The target is a post-transcriptional regulator from Alicyclobacillaceae, or possibly one domain of it: MNGSDDKVTIGSSDDTNEFVESQKTEESSAKSLLSADELSLMIEELCHSKAEEFSFFGYKNITGQEIWECVSSRYKKGMPPLYKIVDDILSLRVNAFMDWALMSVYKR

The starting binder is a nanobody, numbered sequentially rather than by an antibody scheme: QVQLQESGGGLVQAGGSLRLSCTYSGQTSNIVFMGWFRQAPGKERETVATIEWADGSTQYADAVKGRFTISRDNAKDTVYLEMNSLKPEDTAVYYCASFVLSPGPGFDPNWGQGTQVTVSS

The predicted pose of the binder on its target:
């Protein structure tokens, strides 16, 4: 479906394989958009999947919430477009996450 | 917190046009996108059109492409849905929503109260 490494050029953000894509000038995709419930849960599902990816690499006990906190810490100056949020989650590497987590440890 | 108020609904004959307005107020800094959604009796609410907050790019459900246009006027703090060539199957309550980041992963939509659109044949 989409799968390249950065953007959905003809529209916006969707990454649940053959499931999601919708776009206009930058994406030429699906007939219907995600529902409101699907939109609300998309980020949670992506973050959970990223945490599972890190578990596959041996980094246990990472939660989707922690993935989200790591990614969203970048958005201090304003919200990016949805496709960028999706890309930031998908492209997060485990070493960047661990660096963030170490810097965050004193905030409990 | 974003406050949303829809207006512009009503009764119109098939082939006619309406423009819905969604006036927003309050804190908009966390909005990622806004959209129009609709729910016909007995059906699930469905997405009609969305507009990205940061760059204004738009997306449309296939059922409305070429007939509906979503836009934003920052001077009036309003998002519009221009609906042309209306069909009876467009009859629904139309809702405006803003999708803001929540403290947890995901979006926390704020909904308006809805405005009825009825298209008679």
């Amino acid at each position: 479906m989409n799968g390249s490494d950065d953007k959905v050029t003809i529209g916006s953000s969707d990454d649940t394989n053959e499931f999601v894509e919708s776009q206009k000038t930058e994406e030429s995709s699906a007939k219907s958009l995600l529902s409101a419930d699907e939109l609300s849960l998309m980020i949670e599902e992506l973050c959970h999947s990223k945490a599972e990816e890190f578990s596959f690499f041996g980094y246990k006990n990472i939660t989707g919430q922690e993935i989200w906190e790591c990614v969203s810490s970048r958005y201090k100056k304003g919200m990016p477009p949805l496709y960028k949020i999706v890309d930031d989650i998908l492209s997060l590497r485990v070493n960047a996450f661990m660096d963030w987590a170490l810097m965050s440890v004193y905030k409990r | 917190q974003v406050q949303l108020q829809e207006s512009g609904g009503g009764l119109v004959q098939a082939g006619g046009s309406l423009r819905l307005s969604c006036t927003y107020s309050g804190q908009t800094s966390n909005i990622v996108f806004m959209g129009w959604f609709r729910q016909a009796p007995g059906k699930e609410r469905e997405t009609v059109a969305t507009i990205e907050w940061a760059d204004g790019s738009t997306q449309y459900a296939d059922a409305v492409k070429g007939r509906f246009t979503i836009s934003r006027d920052n001077a009036k703090d309003t998002v519009y849905l221009e609906m042309n060539s209306l069909k009876p199957e467009d009859t629904a309550v139309y809702y405006c929503a803003s999708f803001v980041l929540s403290p947890g992963p995901g979006f926390d939509p704020n909904w308006g109260q809805g405005t009825q659109v009825t298209v008679s044949s």

The site is largely helical. The target's Ala36, Leu39, Ser40, Ile43 and Glu44 form one stretch, Gln65, Trp68, Ser72 and Tyr75 another, and a loop from Lys76 to Pro81 leads into Leu82 and Ile85. The binder's CDR3 lies against the helices, while CDR1 and CDR2 meet the loop and Leu82. All structures and outcomes here are computed, and no experiment backs them.

## Mutant 1: V32A

Once V32A is introduced, the nanobody becomes a tighter binder in the prediction. Its Val32, in CDR1, packs against the target's Met79, Leu82 and Ile85, whereas alanine only grazes the first two. The pose shifts, and the binder's Thr47 loses a hydrogen bond to the target's Leu34 backbone, while its Glu52 comes off Pro81. Lost contacts hardly explain a gain, though a smaller side chain may let the nanobody settle more comfortably. V32A is carried forward.

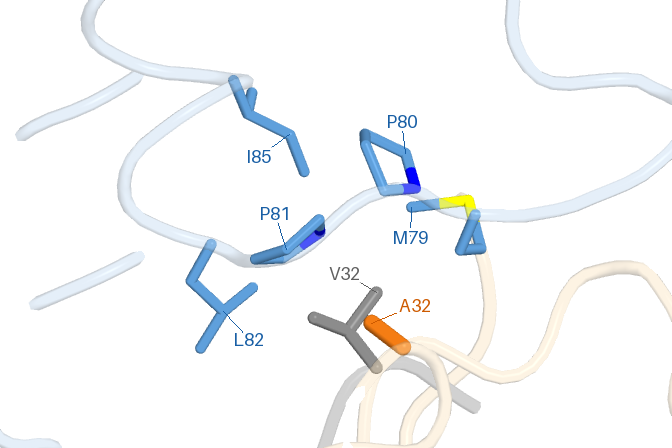
V32A beside the target's Met79, Leu82 and Ile85, with the old side chain gray, the new one orange and target residues blue. The close-ups each come from a single predicted structure, whose polar contacts are dashed; only those that persist from model to model count as bonds in the text.

## Mutant 2: N30F

Swapped into the best design so far, N30F impairs predicted binding. Asn30 of CDR1 just brushes the target's Met79. Phenylalanine packs against the target's Lys76 instead, and the pose moves. The new contact apparently does not pay for the rearrangement, and Asn30 stays.

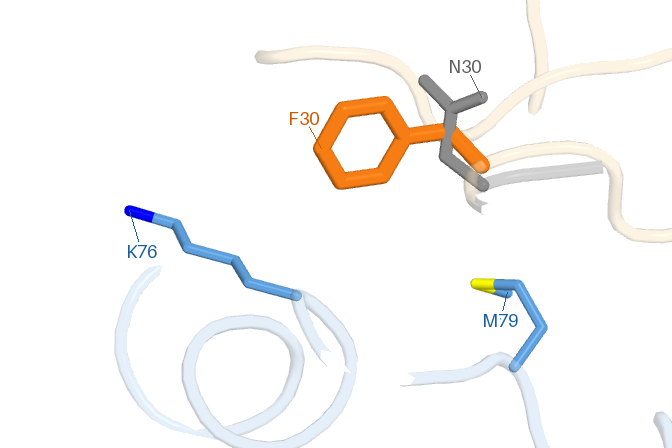
N30F with the target's Lys76 and Met79.

## Mutant 3: F107A

With F107A, predicted binding goes down sharply. Phe107 of CDR3 sits among the target's Leu39, Ile43, Met79, Leu82 and Ile85, and its backbone hydrogen-bonds to Ser40. The mutant has no reliable docked structure, probably because a methyl group cannot fill the hydrophobic hollow that the ring occupies.

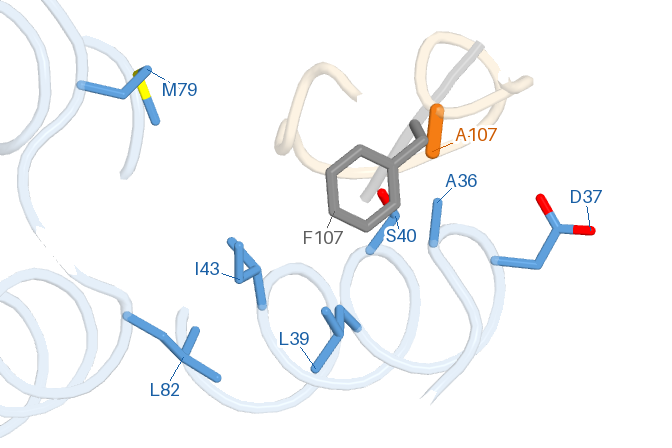
F107A among the target's Leu39, Ser40, Ile43, Met79 and Leu82.

## Mutant 4: E52M

Under E52M, the modelled interface becomes much weaker. Glu52 of CDR2 packs against the target's Leu82 and hydrogen-bonds to its backbone. Methionine has similar reach but no carboxylate to accept that bond, which may be why the complex can no longer be placed with confidence.

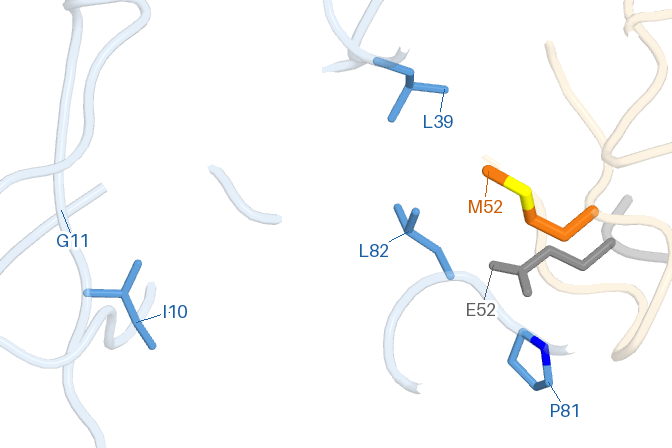
E52M near the target's Pro81 and Leu82.

## Mutant 5: P105I

P105I makes the nanobody a far weaker predicted binder. Pro105 of CDR3 rests on the target's Ile43, Glu44 and Trp68, and with isoleucine no convincing pose emerges. Hydrophobicity alone is evidently not enough. Proline's compact ring also restrains the backbone, and may hold the loop in a shape that fits.

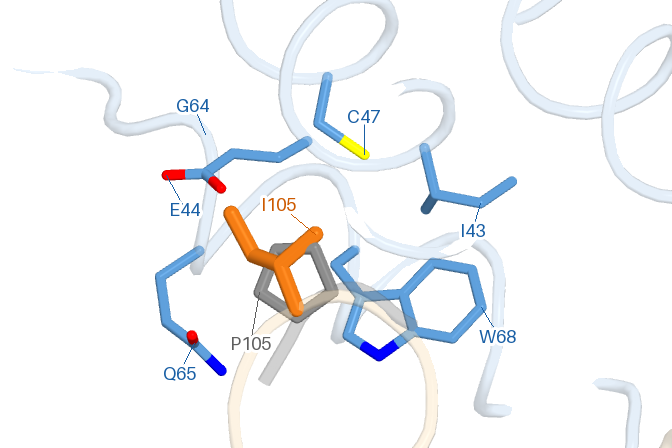
P105I among the target's Ile43, Glu44, Gln65 and Trp68.

## Mutant 6: A54Y

Placed in the best design so far, A54Y reduces predicted binding. Ala54 of CDR2 lies against the target's Pro80 and Pro81, and so does tyrosine. The pose shifts, and the binder's Phe33 picks up the target's Ala36. The contacts show no obvious defect, but accommodating a large ring here may disturb the overall fit.

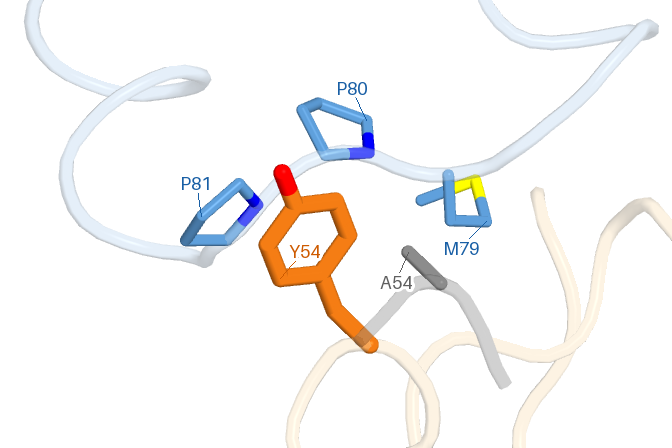
A54Y beside the target's Met79, Pro80 and Pro81.

## Mutant 7: E52H

For E52H, computed binding falls steeply. The binder's Glu52 holds the target's Leu82 by packing and a backbone hydrogen bond, whereas histidine leaves the docking uncertain. Imidazole can form hydrogen bonds, but it is shorter, stiffer and not negatively charged, so it probably cannot reproduce the carboxylate's geometry.

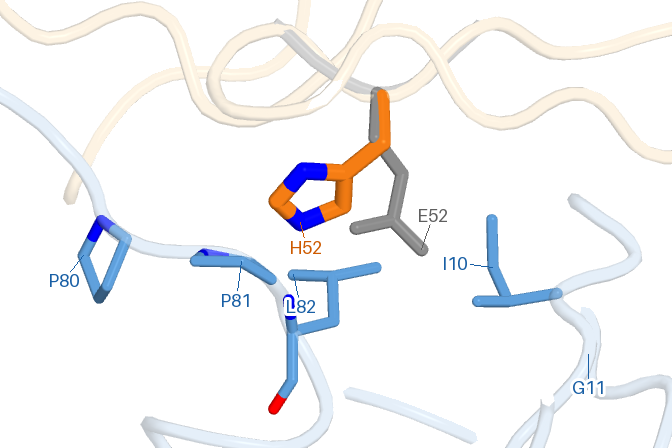
E52H laid onto the earlier design's pose, near the target's Pro80, Pro81 and Leu82.

## Mutant 8: N30L

Under N30L, the interface is expected to become much weaker. The binder's Asn30 has only its glancing contact with the target's Met79, yet leucine yields no dependable pose. The contacts do not explain this. Since phenylalanine also loses ground, asparagine may matter for the shape of CDR1 itself.

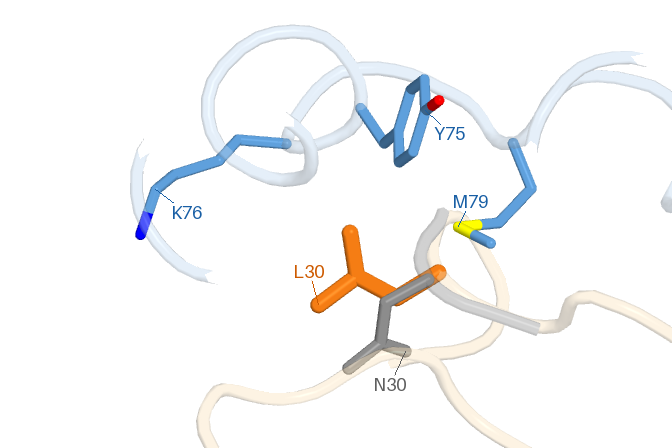
N30L laid onto the earlier design's pose, near the target's Tyr75, Lys76 and Met79.

## Mutant 9: L101R

Once L101R is introduced, the nanobody is predicted to be a far weaker binder. Leu101 of CDR3 nestles among the target's Trp68, Ser72, Tyr75 and Met79, and the arginine mutant cannot be docked reliably. A long, charged side chain is probably a poor match for this mostly aromatic and nonpolar patch.

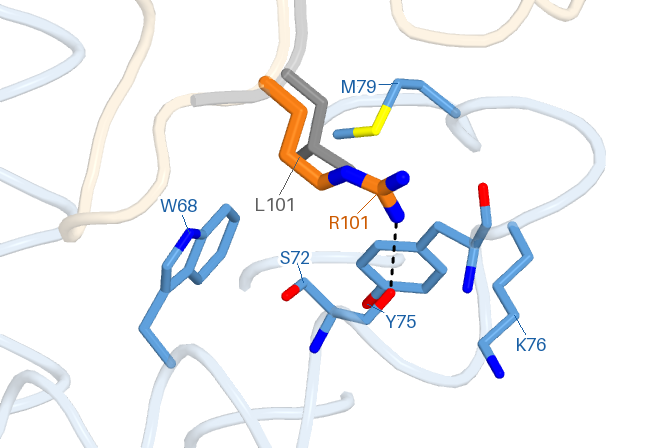
L101R among the target's Trp68, Ser72, Tyr75 and Met79.

## Mutant 10: G106N

Swapped into the best design so far, G106N severely impairs modelled binding. Gly106 of CDR3 lightly touches the target's Ser40, Ile43 and Trp68, while asparagine gives no trustworthy complex. There may be no room for a side chain, or the loop may need glycine's backbone freedom.

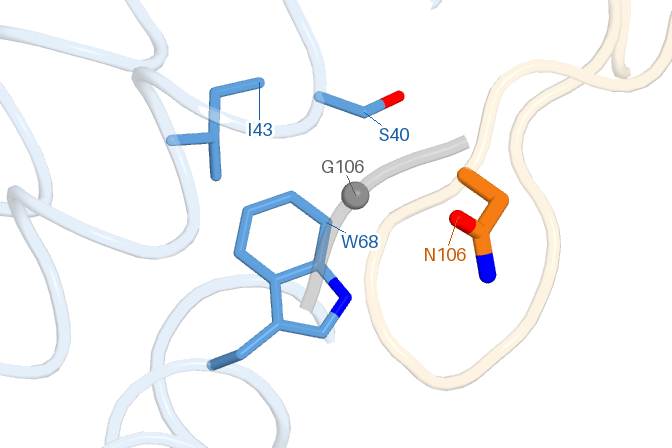
G106N with the target's Ser40, Ile43 and Trp68.

## Mutant 11: G104K

With G104K, predicted binding goes up. Gly104 of CDR3 hydrogen-bonds through its backbone to the target's Trp68, and lysine keeps that bond as the pose shifts. No new side-chain contact accounts for the gain. Lysine might limit the loop's flexibility or complement the target's net negative charge. G104K joins V32A in the best design so far.

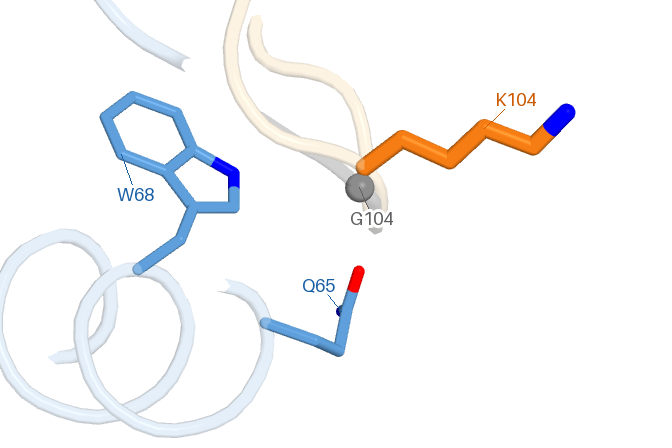
G104K beside the target's Gln65 and Trp68.

## Mutant 12: P105W

Under P105W, the computed interface becomes far weaker. The binder's Pro105 still packs on the target's Ile43, Glu44 and Trp68, but tryptophan produces no credible pose. As with isoleucine, added bulk and the loss of proline's backbone restraint are both plausible causes.

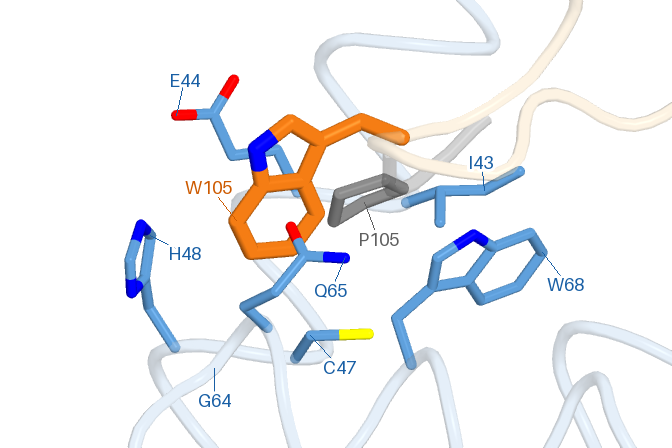
P105W among the target's Ile43, Glu44, Gln65 and Trp68.

## Mutant 13: E52D + A54N

Once E52D + A54N is introduced, the nanobody is a much weaker binder in the model. Its Glu52 hydrogen-bonds to the target's Leu82 backbone and its Ala54 packs on Pro80 and Pro81, while the mutant's placement is uncertain. Aspartate keeps the charge but may fall short of the backbone, and asparagine brings a polar group to two nonpolar rings. Their effects cannot be separated.

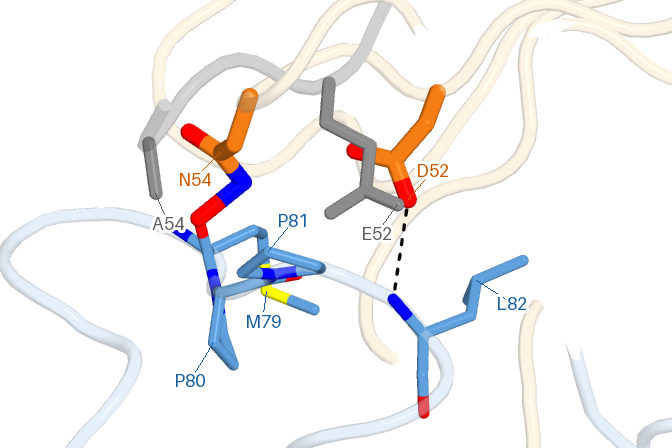
E52D + A54N near the target's Pro80, Pro81 and Leu82.

## Mutant 14: N30D + F107Y

Added to the best design so far, N30D + F107Y greatly impairs predicted binding, and no reliable pose remains. N30D puts a charge where the binder grazes the target's Met79. F107Y adds a hydroxyl to the ring packed among the target's Leu39, Ile43, Leu82 and Ile85, where burying it could be costly. Both positions have been sensitive on their own, so either replacement could be responsible.

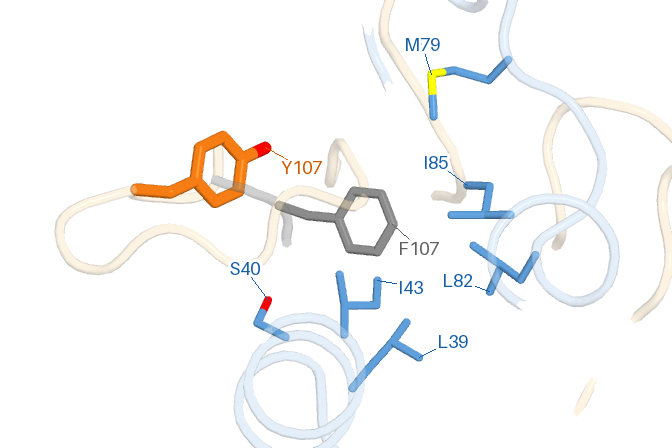
F107Y laid onto the earlier design's pose, among the target's Leu39, Ile43, Leu82 and Ile85.

## Mutant 15: A54W

For A54W, modelled binding drops a long way. Tryptophan packs on the target's Pro80 and Pro81 just as the binder's Ala54 does, so the contacts leave the loss unexplained. Together with the tyrosine result, it suggests that this position prefers a small side chain, even though aromatic rings often stack well on proline.

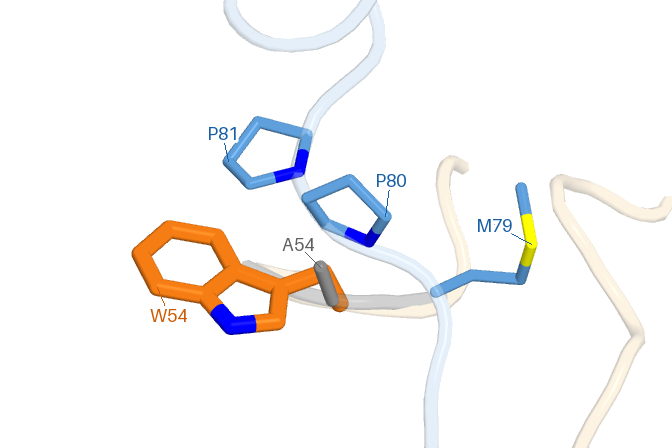
A54W beside the target's Met79, Pro80 and Pro81.

## Mutant 16: F99Y

Under F99Y, the predicted interface becomes stronger. Phe99 of CDR3 packs on the target's Ala36, and tyrosine does the same. The hydroxyl may suit a partly exposed position, but it shows no new hydrogen bond in this mutant, so the cause is unclear. F99Y is kept alongside V32A and G104K.

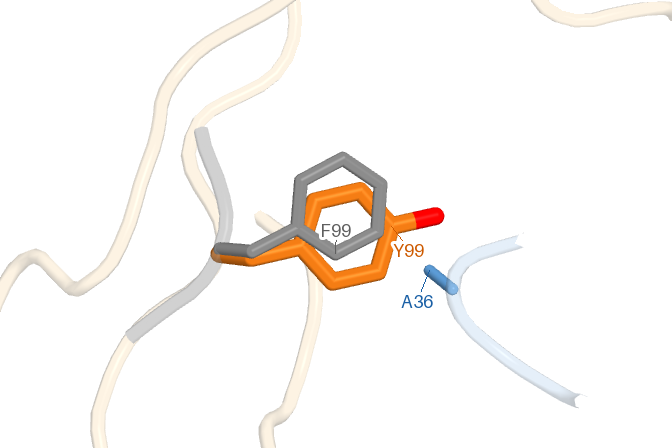
F99Y against the target's Ala36.

## Mutant 17: L101R

Introduced into this newer background, L101R gives a far weaker predicted binder. This time there is a pose to inspect: arginine keeps leucine's contacts with the target's Ser72 and Met79 but loses Trp68 and Tyr75. The binder's Pro105 gains the target's Gln65, and its Phe33 leaves Ala36. Packing against the two aromatic rings looks like leucine's main contribution.

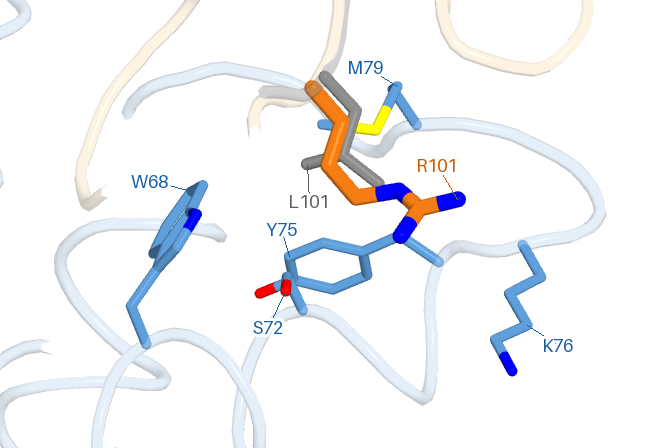
L101R with the target's Trp68, Ser72, Tyr75 and Met79.

## Mutant 18: D55N + P109T

Swapped into the best design so far, D55N + P109T boosts predicted binding. In CDR2, Asp55 packs on the target's Pro81, which asparagine only skims. In CDR3, Pro109 has no consistent target contact, while threonine just reaches the target's Ala36.

The larger changes lie elsewhere. The binder's Tyr99 now packs on the target's Ser35 and hydrogen-bonds to the Ala36 backbone, and its Glu52 regains Pro81. Meanwhile the binder's Phe33 gives up Ala36 and its Phe107 gives up Leu82. Removing a negative charge near an acidic target could help, as could relaxing CDR3, but neither replacement is tested alone. Both are carried forward.

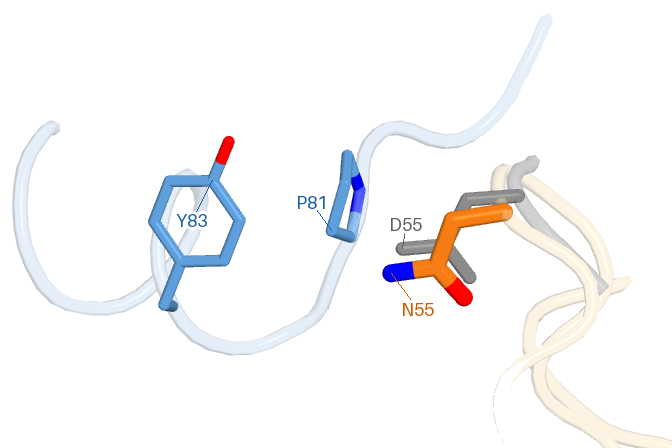
D55N near the target's Pro81 and Tyr83.

## Mutant 19: F107L

With F107L, expected binding goes down sharply. Leucine retains the backbone hydrogen bond to the target's Ser40 but loses phenylalanine's packing on Leu39, Ile43 and Ile85. The binder's Tyr99 also comes off the target's Ser35 and Leu39, and its Pro105 off Ile43. The full ring seems necessary both to fill the hollow and to seat its neighbors.

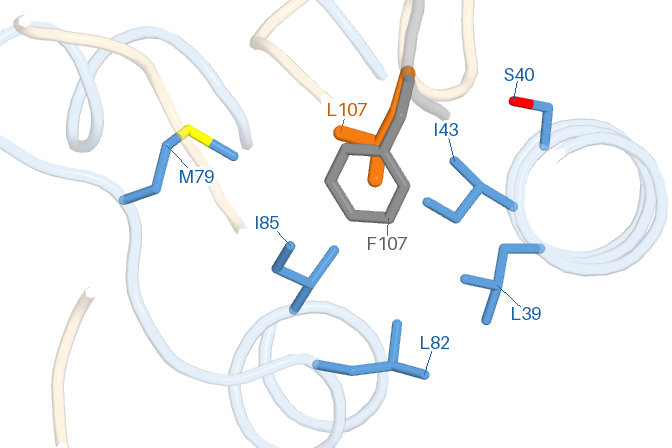
F107L among the target's Leu39, Ser40, Ile43 and Ile85.

## What this target wants

The best design overall carries V32A + D55N + F99Y + G104K + P109T. Its modelled interface is confident, and its predicted binding is far better than that of the start.

Its sequence is: QVQLQESGGGLVQAGGSLRLSCTYSGQTSNIAFMGWFRQAPGKERETVATIEWANGSTQYADAVKGRFTISRDNAKDTVYLEMNSLKPEDTAVYYCASYVLSPKPGFDTNWGQGTQVTVSS

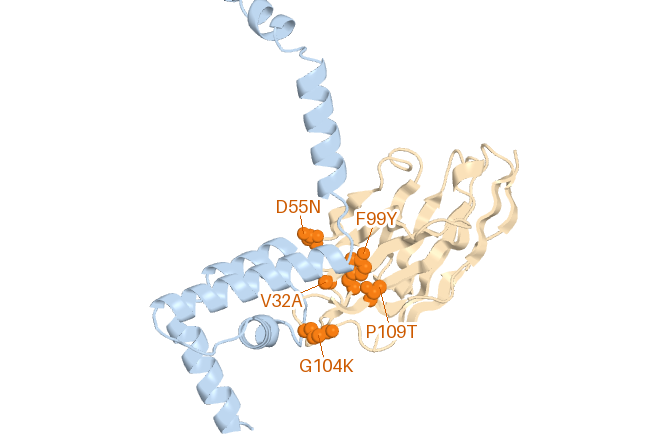
The final complex, with the target pale blue, the binder pale orange and the side chains that differ from the start as orange spheres.

The predictions favor a closely fitted CDR3. The binder needs phenylalanine at 107 against the target's Leu39, Ile43 and Ile85, leucine at 101 against Trp68, Tyr75 and Met79, and proline at 105 against Ile43, Glu44 and Trp68, with glycine at 106. The backbone of binder residues 102 to 104 hydrogen-bonds to the target's Gln65 and Trp68, and position 104 does better with lysine than glycine. Tyrosine is preferred at 99, beside the target's Ala36.

Along the target's Met79 to Leu82 stretch, the models favor alanine at binder positions 32 and 54, asparagine at 30, and glutamate at 52 to reach the Leu82 backbone. The binder's Asn55 and Thr109 are supported only as a pair.

The replacements they disfavor are a smaller side chain at 107, arginine at 101, bulk at 105 or 106, large aromatics at 54, hydrophobic residues at 30, and loss of the glutamate at 52. None of the gains comes from a large new hydrophobic group, and all leave the binder's Glu52, Leu101, Pro105 and Phe107 in place.